# Side-chain recognition between a minibinder and QatB

QatB is a bacterial protein associated with the Qat anti-phage system. The site examined here was a mostly helical surface that mixed charged side chains with methionine, leucine and alanine.

Target sequence, possibly a single domain: MAPAGRFRATNVNLGEWARTGDRGQLKRGMGHYVAKGYAGSSTATRRMASTAQTANSLFTALGGGAANSFAAPGAPLDPALTASMSADEIMDAVVEAVRPVDGTQDSEANRAAIMDALSDVLTEFPDADLRNLLPEQREVAIERFVAADIFRRVDLDIGAKVLAKAPTAAAGMGRMREMRDFVREHVSEAFRKVRAAGQTFVASRVTQIVQMAIRETFTVFESYVE

Starting minibinder: SRKARSRRFRANLRLLRYYLEKLLRHLNFTSFEEVYEVMKDFIKDDFEDGGPSDEENREIKERYRRHIRRQFDEYLRRKRRR

Computed backbone of the complex, before any changes:
């Protein structure tokens, strides 16, 4: 449950951005989202602990079975069981293996973000095999999952206000796409920084890498309101 | 391949359904045409240069239009039930 008023500065800035398209207001709104909405980047990162754990499970599930055979949930998909499945069935199997239904809001947000990430991978790599993604494809999947999870949390907290404040329905949907892309850009840059610092994407490191990338993302957001 | 194109369509359909449901719940629309024009920009990349022929790209576009119509009609039925 979000406390009343903690998004006031966020709503003022994102509402103005929704009305005018002023990207400076998008930046300040996201800064306040972290600084006031979640009391800072450290707290915001801790609130996303399940996201980092889910990302690790997702990475393992997409890897085709060679590494980390003892990880559960998130064990690699069984090729014999998935050989006849459609892409939709494989996506559903991935979601169930990685984040089964447990009735929580965090679980449902993670499940939705997994679906968004897999859809992005299939759009960017039309010939990808979700049973066994190539290393580059798995890294993209994790980056898109983290970005989708952050975006969906922001959307849940303030997305209706963005749509309500936009001058037309088309502008409102454009603003939502712009916000999604803004989050993606920042998350991608955060992962780039983490990799440049020497982190290697292997199953034993994914949770830590994701936590570092989330922290970096929120630190940059928070810096917009210093 | 046909399988790759089908996979891409199904993946994109999940995103389409999410944005369309959000659009319908939070904004007032009076016609399918109004809704379709807004949603068209979200899906155009999938049917522009995405398939092996112009005919197949038109087929993908018509598939999306039918799905948007279906979801719009379902939304109107739910609204009429109060």
């Amino acid at each position: 449950m979000a406390p009343a008023g903690r998004f006031r500065a966020t709503n003022v800035n994102l509402g103005e951005w929704a009305r005018t398209g002023d990207r400076g207001q998008l930046k300040r709104g996201m800064g306040h989202y972290v600084a006031k909405g979640y009391a800072g980047s450290s707290t915001a990162t801790r609130r996303m602990a399940s996201t980092a754990q889910t990302a690790n499970s997702l990475f393992t599930a997409l890897g085709g079975g060679a590494a980390n055979s003892f990880a559960a949930p998130g064990a690699p998909l069984d090729p014999a069981l998935t050989a006849s499945m459609s892409a939709d069935e494989i996506m559903d199997a991935v979601v169930e293996a990685v984040r089964p239904v447990d009735g929580t809001q965090d679980s449902e947000a993670n499940r939705a973000a997994i679906m968004d990430a897999l859809s992005d991978v299939l759009t960017e790599f039309p010939d990808a095999d979700l049973r066994n993604l190539l290393p580059e494809q798995r890294e993209v999947a994790i980056e898109r999952f983290v970005a989708a999870d952050i975006f969906r949390r922001v959307d849940l907290d303030i997305g209706a206000k963005v749509l309500a404040k936009a001058p037309t329905a088309a502008a409102g949907m454009g603003r939502m796409r712009e916000m999604r892309d803004f989050v993606r850009e920042h998350v991608s840059e955060a992962f780039r920084k983490v990799r440049a610092a020497g982190q290697t994407f292997v199953a034993s490191r994914v949770t830590q890498i994701v936590q570092m990338a989330i922290r970096e993302t929120f630190t940059v957001f928070e810096s917009y309101v210093e | 391949s046909r399988k790759a194109r089908s996979r891409r369509f199904r993946a994109n359909l999940r995103l389409l359904r999410y944005y369309l449901e959000k659009l319908l719940r939070h904004l007032n629309f009076t016609s399918f045409e109004e809704v379709y024009e807004v949603m068209k920009d979200f899906i155009k990349d999938d049917f522009e240069d995405g398939g092996p022929s112009d005919e197949e790209n038109r087929e993908i576009k018509e598939r999306y239009r039918r799905h948007i119509r279906r979801q719009f009609d379902e939304y109107l039925r739910r609204k009429r039930r109060r």

The binder's first helix supplied most of the starting contacts, helped by the following loop and second helix. Mutated positions belong to the 82-residue binder, and every residue numbered above 82 belongs to QatB. Each mutant was built on the working design, the best up to that point, and compared with it. All structures and binding outcomes were computed, not measured.

## K to W at position 22, L to W at position 27

These mutations had little predicted effect on binding, and the working design stayed. Binder K22 lost its salt bridge to target D155, while W22 packed on A160, L163, G172, M173 and M176. W27 kept target A169 but exchanged L163 for A164 and T168. Broader nonpolar contact may have offset the lost charge pair.

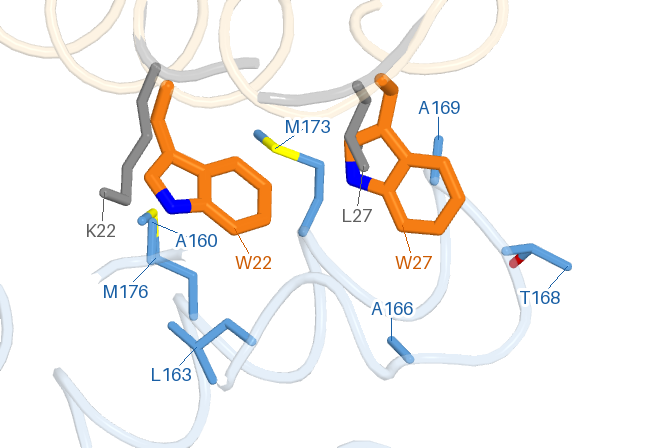
K to W at positions 22 and 27, with old side chains gray, new ones orange and target residues, including L163, A169 and M173, blue. Throughout, dashed lines are the polar contacts of just the one model drawn; the text counts only contacts that most of the models share.

## R to Q at position 14, Y to L at position 18, K to D at position 22

With these mutations, the modelled complex seemed more loosely bound, and they were dropped. Binder R14 and K22 had formed salt bridges to target D88 and D155, and Y18 had hydrogen-bonded to D155. The mutant could not be placed reliably, but an aspartate facing D155 would plausibly be repelled.

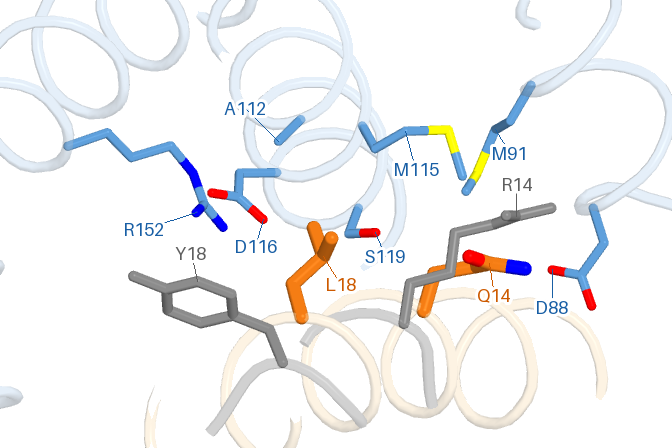
R to Q at position 14 and Y to L at position 18, with target D88, M115 and R152.

## N to H at position 12, Y to D at position 18

Following these mutations, the complex showed impaired predicted binding, so neither was kept. Binder N12 had hydrogen-bonded to target T123, and Y18 had packed on R152. The new contacts were uncertain, though losing the ring and bringing an acid near D155 may both have hurt.

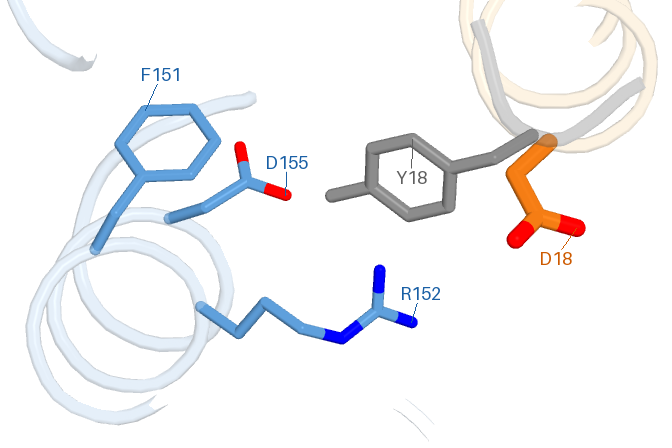
Y to D at position 18, laid onto the earlier design's pose beside target F151, R152 and D155.

## S to R at position 1, K to M at position 22

Relative to the working design, predicted binding persisted about unchanged, and the pair was not adopted. Binder S1 had only grazed target D127. Methionine could not replace the K22 salt bridge but might have preserved packing on L163, although no dependable pose confirmed this.

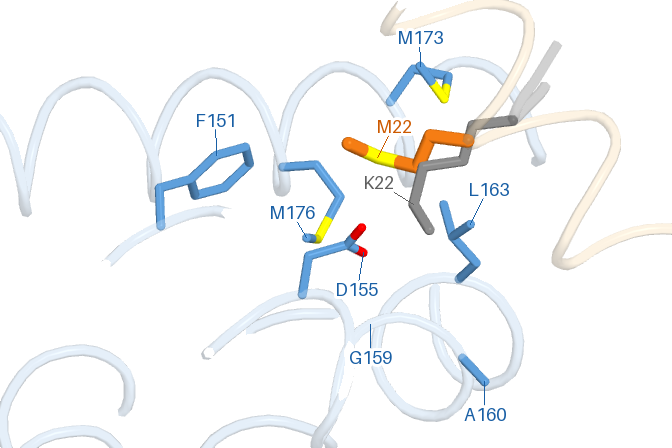
K to M at position 22, with target D155, L163 and M176.

## A to V at position 4, K to H at position 22

This pair was unfavorable for predicted binding and was discarded. Binder A4 had rested on target P126. Histidine, shorter than lysine and usually neutral, may have served D155 and L163 poorly, but the mutant's placement was unresolved and valine could also have contributed.

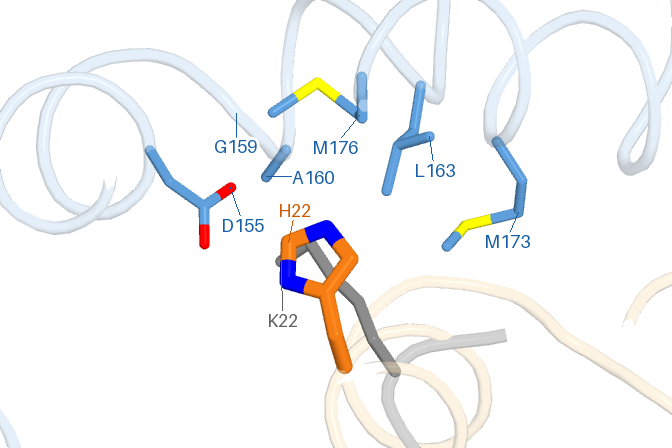
K to H at position 22, with target D155, A160 and L163.

## Y to D at position 19, F to E at position 42

With both mutations, the modelled complex seemed less tightly bound, and the working design stood. Both binder rings had packed on target M173, and F42 also on R177. No trustworthy pose emerged, but carboxylates would be poor partners for a nonpolar methionine.

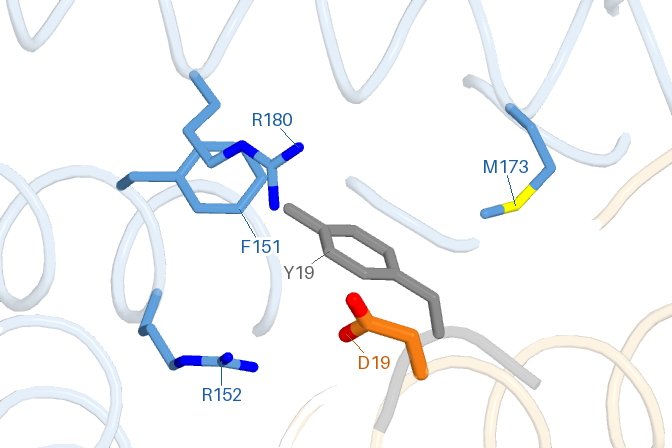
Y to D at position 19, with target F151, M173 and R180.

## R to H at position 14, Y to Q at position 19, F to I at position 42

After these mutations, predicted binding was impaired, and they were set aside. They removed the binder arginine paired with target D88 and both rings on M173. The new geometry was uncertain, so the cost could not be apportioned.

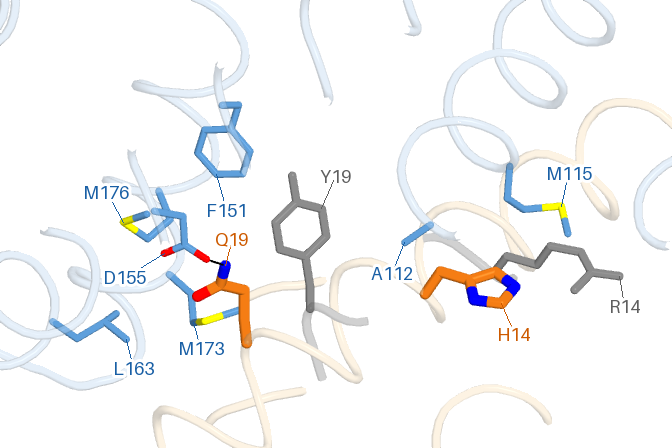
R to H at position 14 and Y to Q at position 19, with target M115, F151 and M173.

## R to T at position 7, L to M at position 15

Against the working design, predicted binding held roughly level, and neither mutation was retained. Binder R7 had merely brushed target L122 and A128, and L15 had brushed D116 and D120. There was perhaps little to lose, though the mutant's own contacts remained unclear.

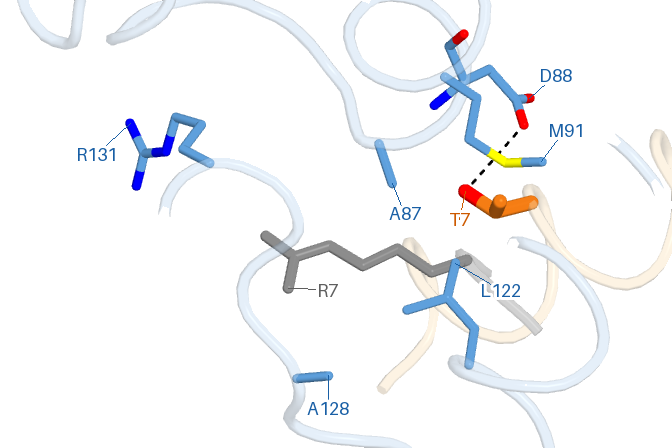
R to T at position 7, with target D88, L122 and A128.

## L to F at position 15, L to R at position 23, F to Q at position 42

The combination was predicted to be unfavorable and went no further. Binder L15 had been marginal, whereas L23 and F42 had packed on target M173. Surrounding that methionine with charged and polar groups was a likely liability, although no reliable pose showed it.

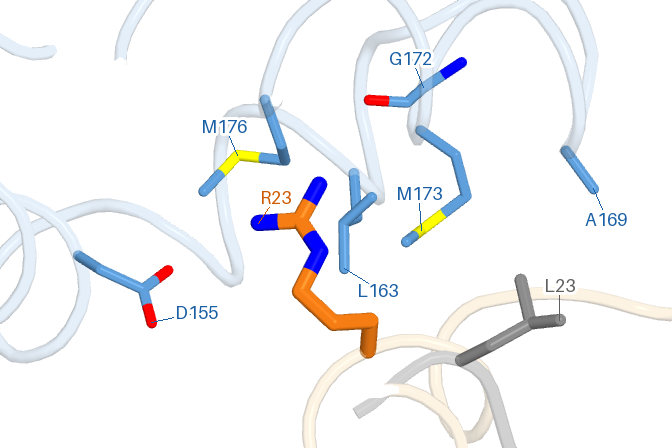
L to R at position 23, laid onto the earlier design's pose near target L163, A169 and M173.

## R to P at position 14

With proline here, the modelled complex seemed more loosely bound, and arginine stayed. Binder R14 had paired with target D88 and packed on M91 and M115. Proline has no charge and can strain a helix, either of which might have mattered in this background; its placement was uncertain.

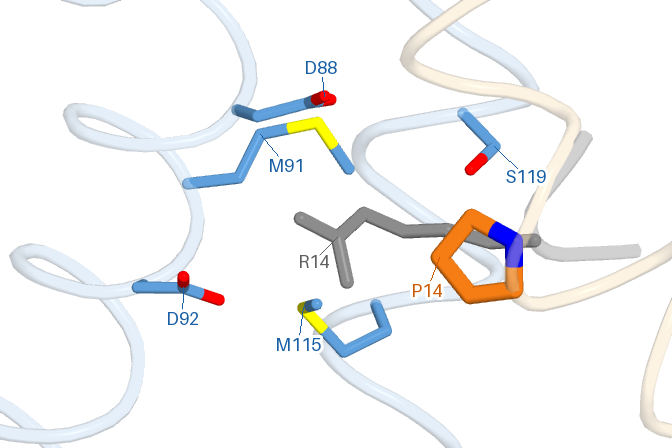
R to P at position 14, laid onto the earlier design's pose by target D88, M91 and M115.

## F to Y at position 42

Following this mutation, the complex showed impaired predicted binding, so phenylalanine remained. Binder F42 had lain against target M173 and R177. Tyrosine added only a hydroxyl, which may have been hard to accommodate, but there was no dependable pose to test that idea.

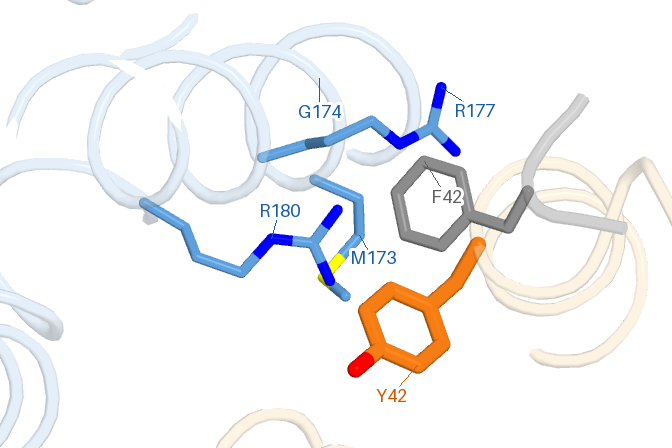
F to Y at position 42, with target M173, R177 and R180.

## S to R at position 1, R to N at position 10, Y to N at position 19

Relative to the working design, predicted binding deteriorated, and all three were dropped. The mutant, which could not be positioned with confidence, lacked the R10 salt bridge to target D88 and the Y19 ring on M173. Arginine at position 1 had been tolerated earlier, making those losses the likelier causes.

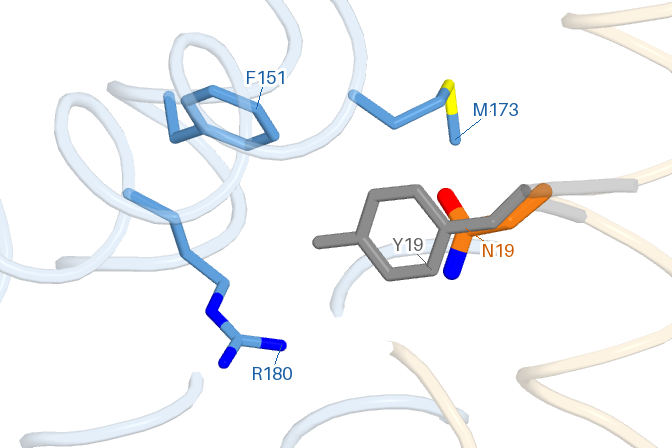
Y to N at position 19, with target F151, M173 and R180.

## L to Y at position 27

This mutation was favorable for predicted binding, and the mutant became the working design. In the binder's loop, L27 had packed on target L163 and A169. Y27 kept A169 and hydrogen-bonded to the L163 backbone, an anchor that neither leucine nor tryptophan had provided and a plausible source of the gain. Elsewhere, binder K3 formed a salt bridge with D127, R7 packed on P126, and L15 met R180.

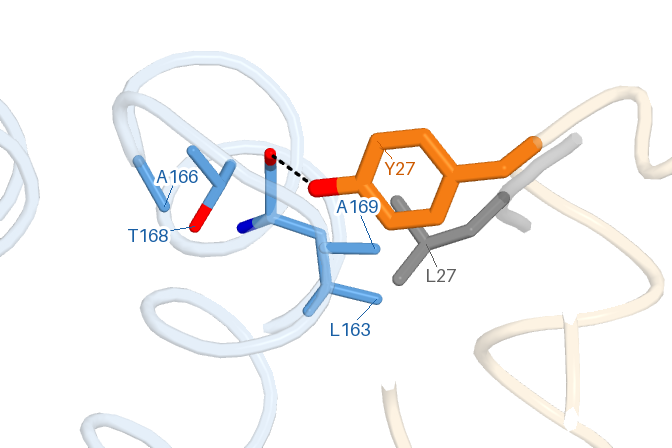
L to Y at position 27, with target L163, T168 and A169.

## R to K at position 8, Y to R at position 18, H to Q at position 26

With these mutations, the modelled complex seemed more loosely bound, and none was kept. Binder R8 had packed on target T123, Y18 on F151 and R152, and H26 on L163 and A164. The new contacts were unresolved, but R18 may have been repelled by R152.

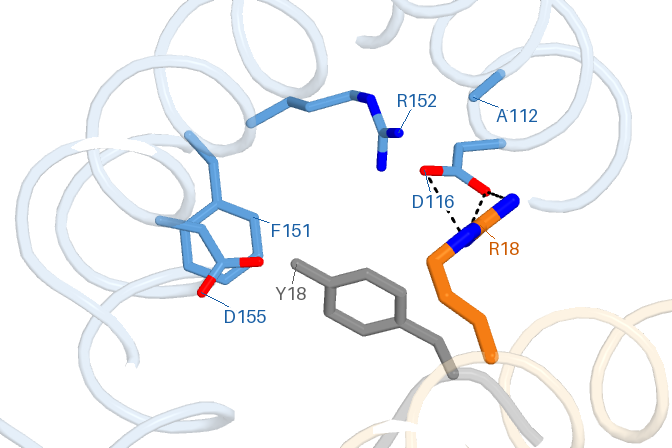
Y to R at position 18, with target F151, R152 and D155.

## Y to F at position 18, L to I at position 23

Following this pair, the complex showed improved predicted binding, and both entered the working design. Binder F18 still packed on target F151 and R152 but lacked the hydrogen bond to D155, suggesting that the ring mattered more than the hydroxyl. I23 lost steady contact with M173. Binder K22 gained M176, while the K3 and R7 contacts with D127 and P126 disappeared. These shifts did not clearly explain the gain.

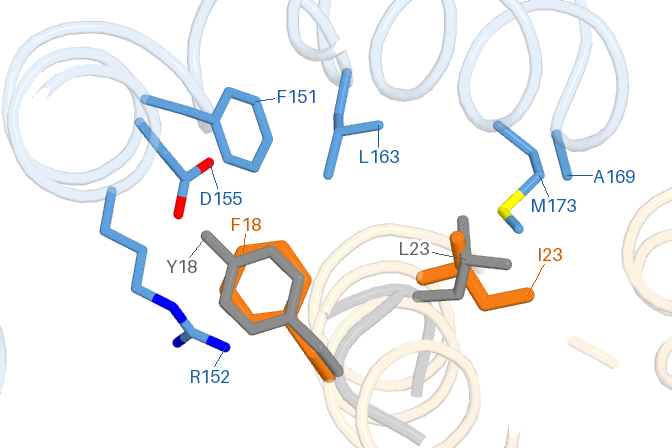
Y to F at position 18 and L to I at position 23, with target F151, R152 and M173.

## R to I at position 10, F to G at position 47

Compared with the working design, predicted binding was essentially unchanged, and the pair was not adopted. Binder I10 only skimmed target D88, but R14 took over the salt bridge, perhaps compensating. Neither residue at position 47 touched the target consistently.

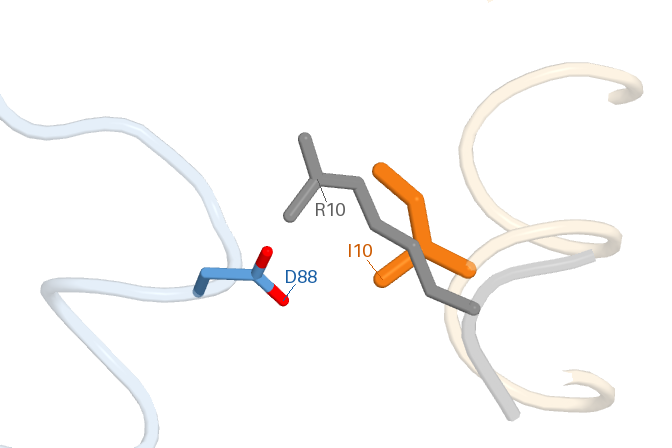
R to I at position 10, with target D88.

## A to K at position 4, N to R at position 12, R to P at position 14

Together these mutations were predicted to be favorable, and they were carried forward. Binder position 4 exchanged packing on target P126 for a salt bridge with D127. R12 grazed S119 and T123, where N12 no longer had steady contact. P14 kept M115 but lost the arginine's hydrogen bond to S119, which now bonded to the binder's A11 backbone. A11 also gained L122 and I23 met M173, while K22 lost M176 and F42 lost R177.

Proline alone had been unfavorable earlier. Its new companions, or the fact that this working design's R14 no longer paired with D88, may explain the difference; no mutation could be credited individually.

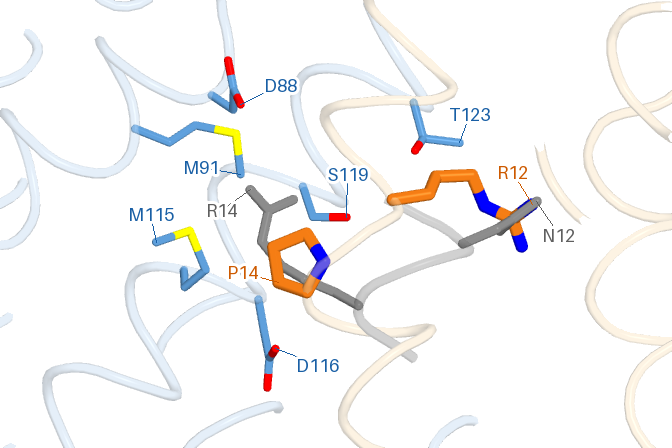
R to P at position 14 and N to R at position 12, with target M115, S119 and T123.

## What the predictions favored

The best design carried K4, R12, P14, F18, I23 and Y27. Its predicted binding was far better than the starting design's, and its interface was modelled with confidence.

Final sequence: SRKKRSRRFRARLPLLRFYLEKILRHYNFTSFEEVYEVMKDFIKDDFEDGGPSDEENREIKERYRRHIRRQFDEYLRRKRRR

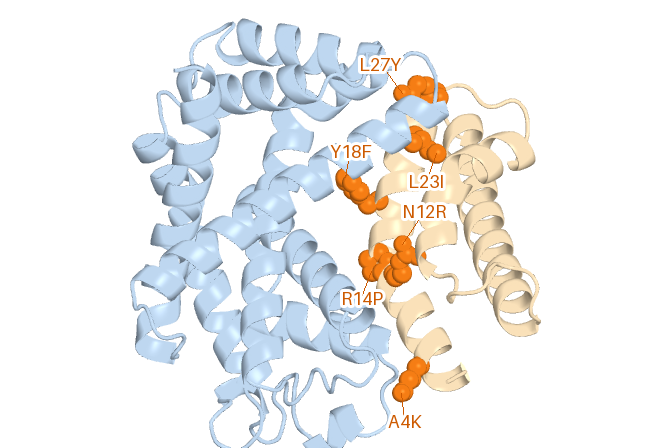
The final complex, with the target pale blue, the binder pale orange and side chains that differ from the start as orange spheres.

The predictions favored aromatic and nonpolar packing flanked by charge pairs. Binder position 18 suited phenylalanine against target F151 and R152. Y19, I23, V38 and M39 gathered around target M173, and tyrosine at 27 combined packing on A169 with a hydrogen bond to the L163 backbone. Binder K4, K22 and D45 paired with target D127, D155 and R177, although mutants with tryptophan or methionine at 22 held level. Small A11 sat close against S119 and L122.

The predictions argued against charged or small polar replacements at 18, 19 and 23, and against aspartate or histidine at 22, though all were tested alongside other mutations. Every mutant that replaced F42 fared worse, even with tyrosine alone. Proline at 14 was supported only in its final context and should not be assumed to transfer.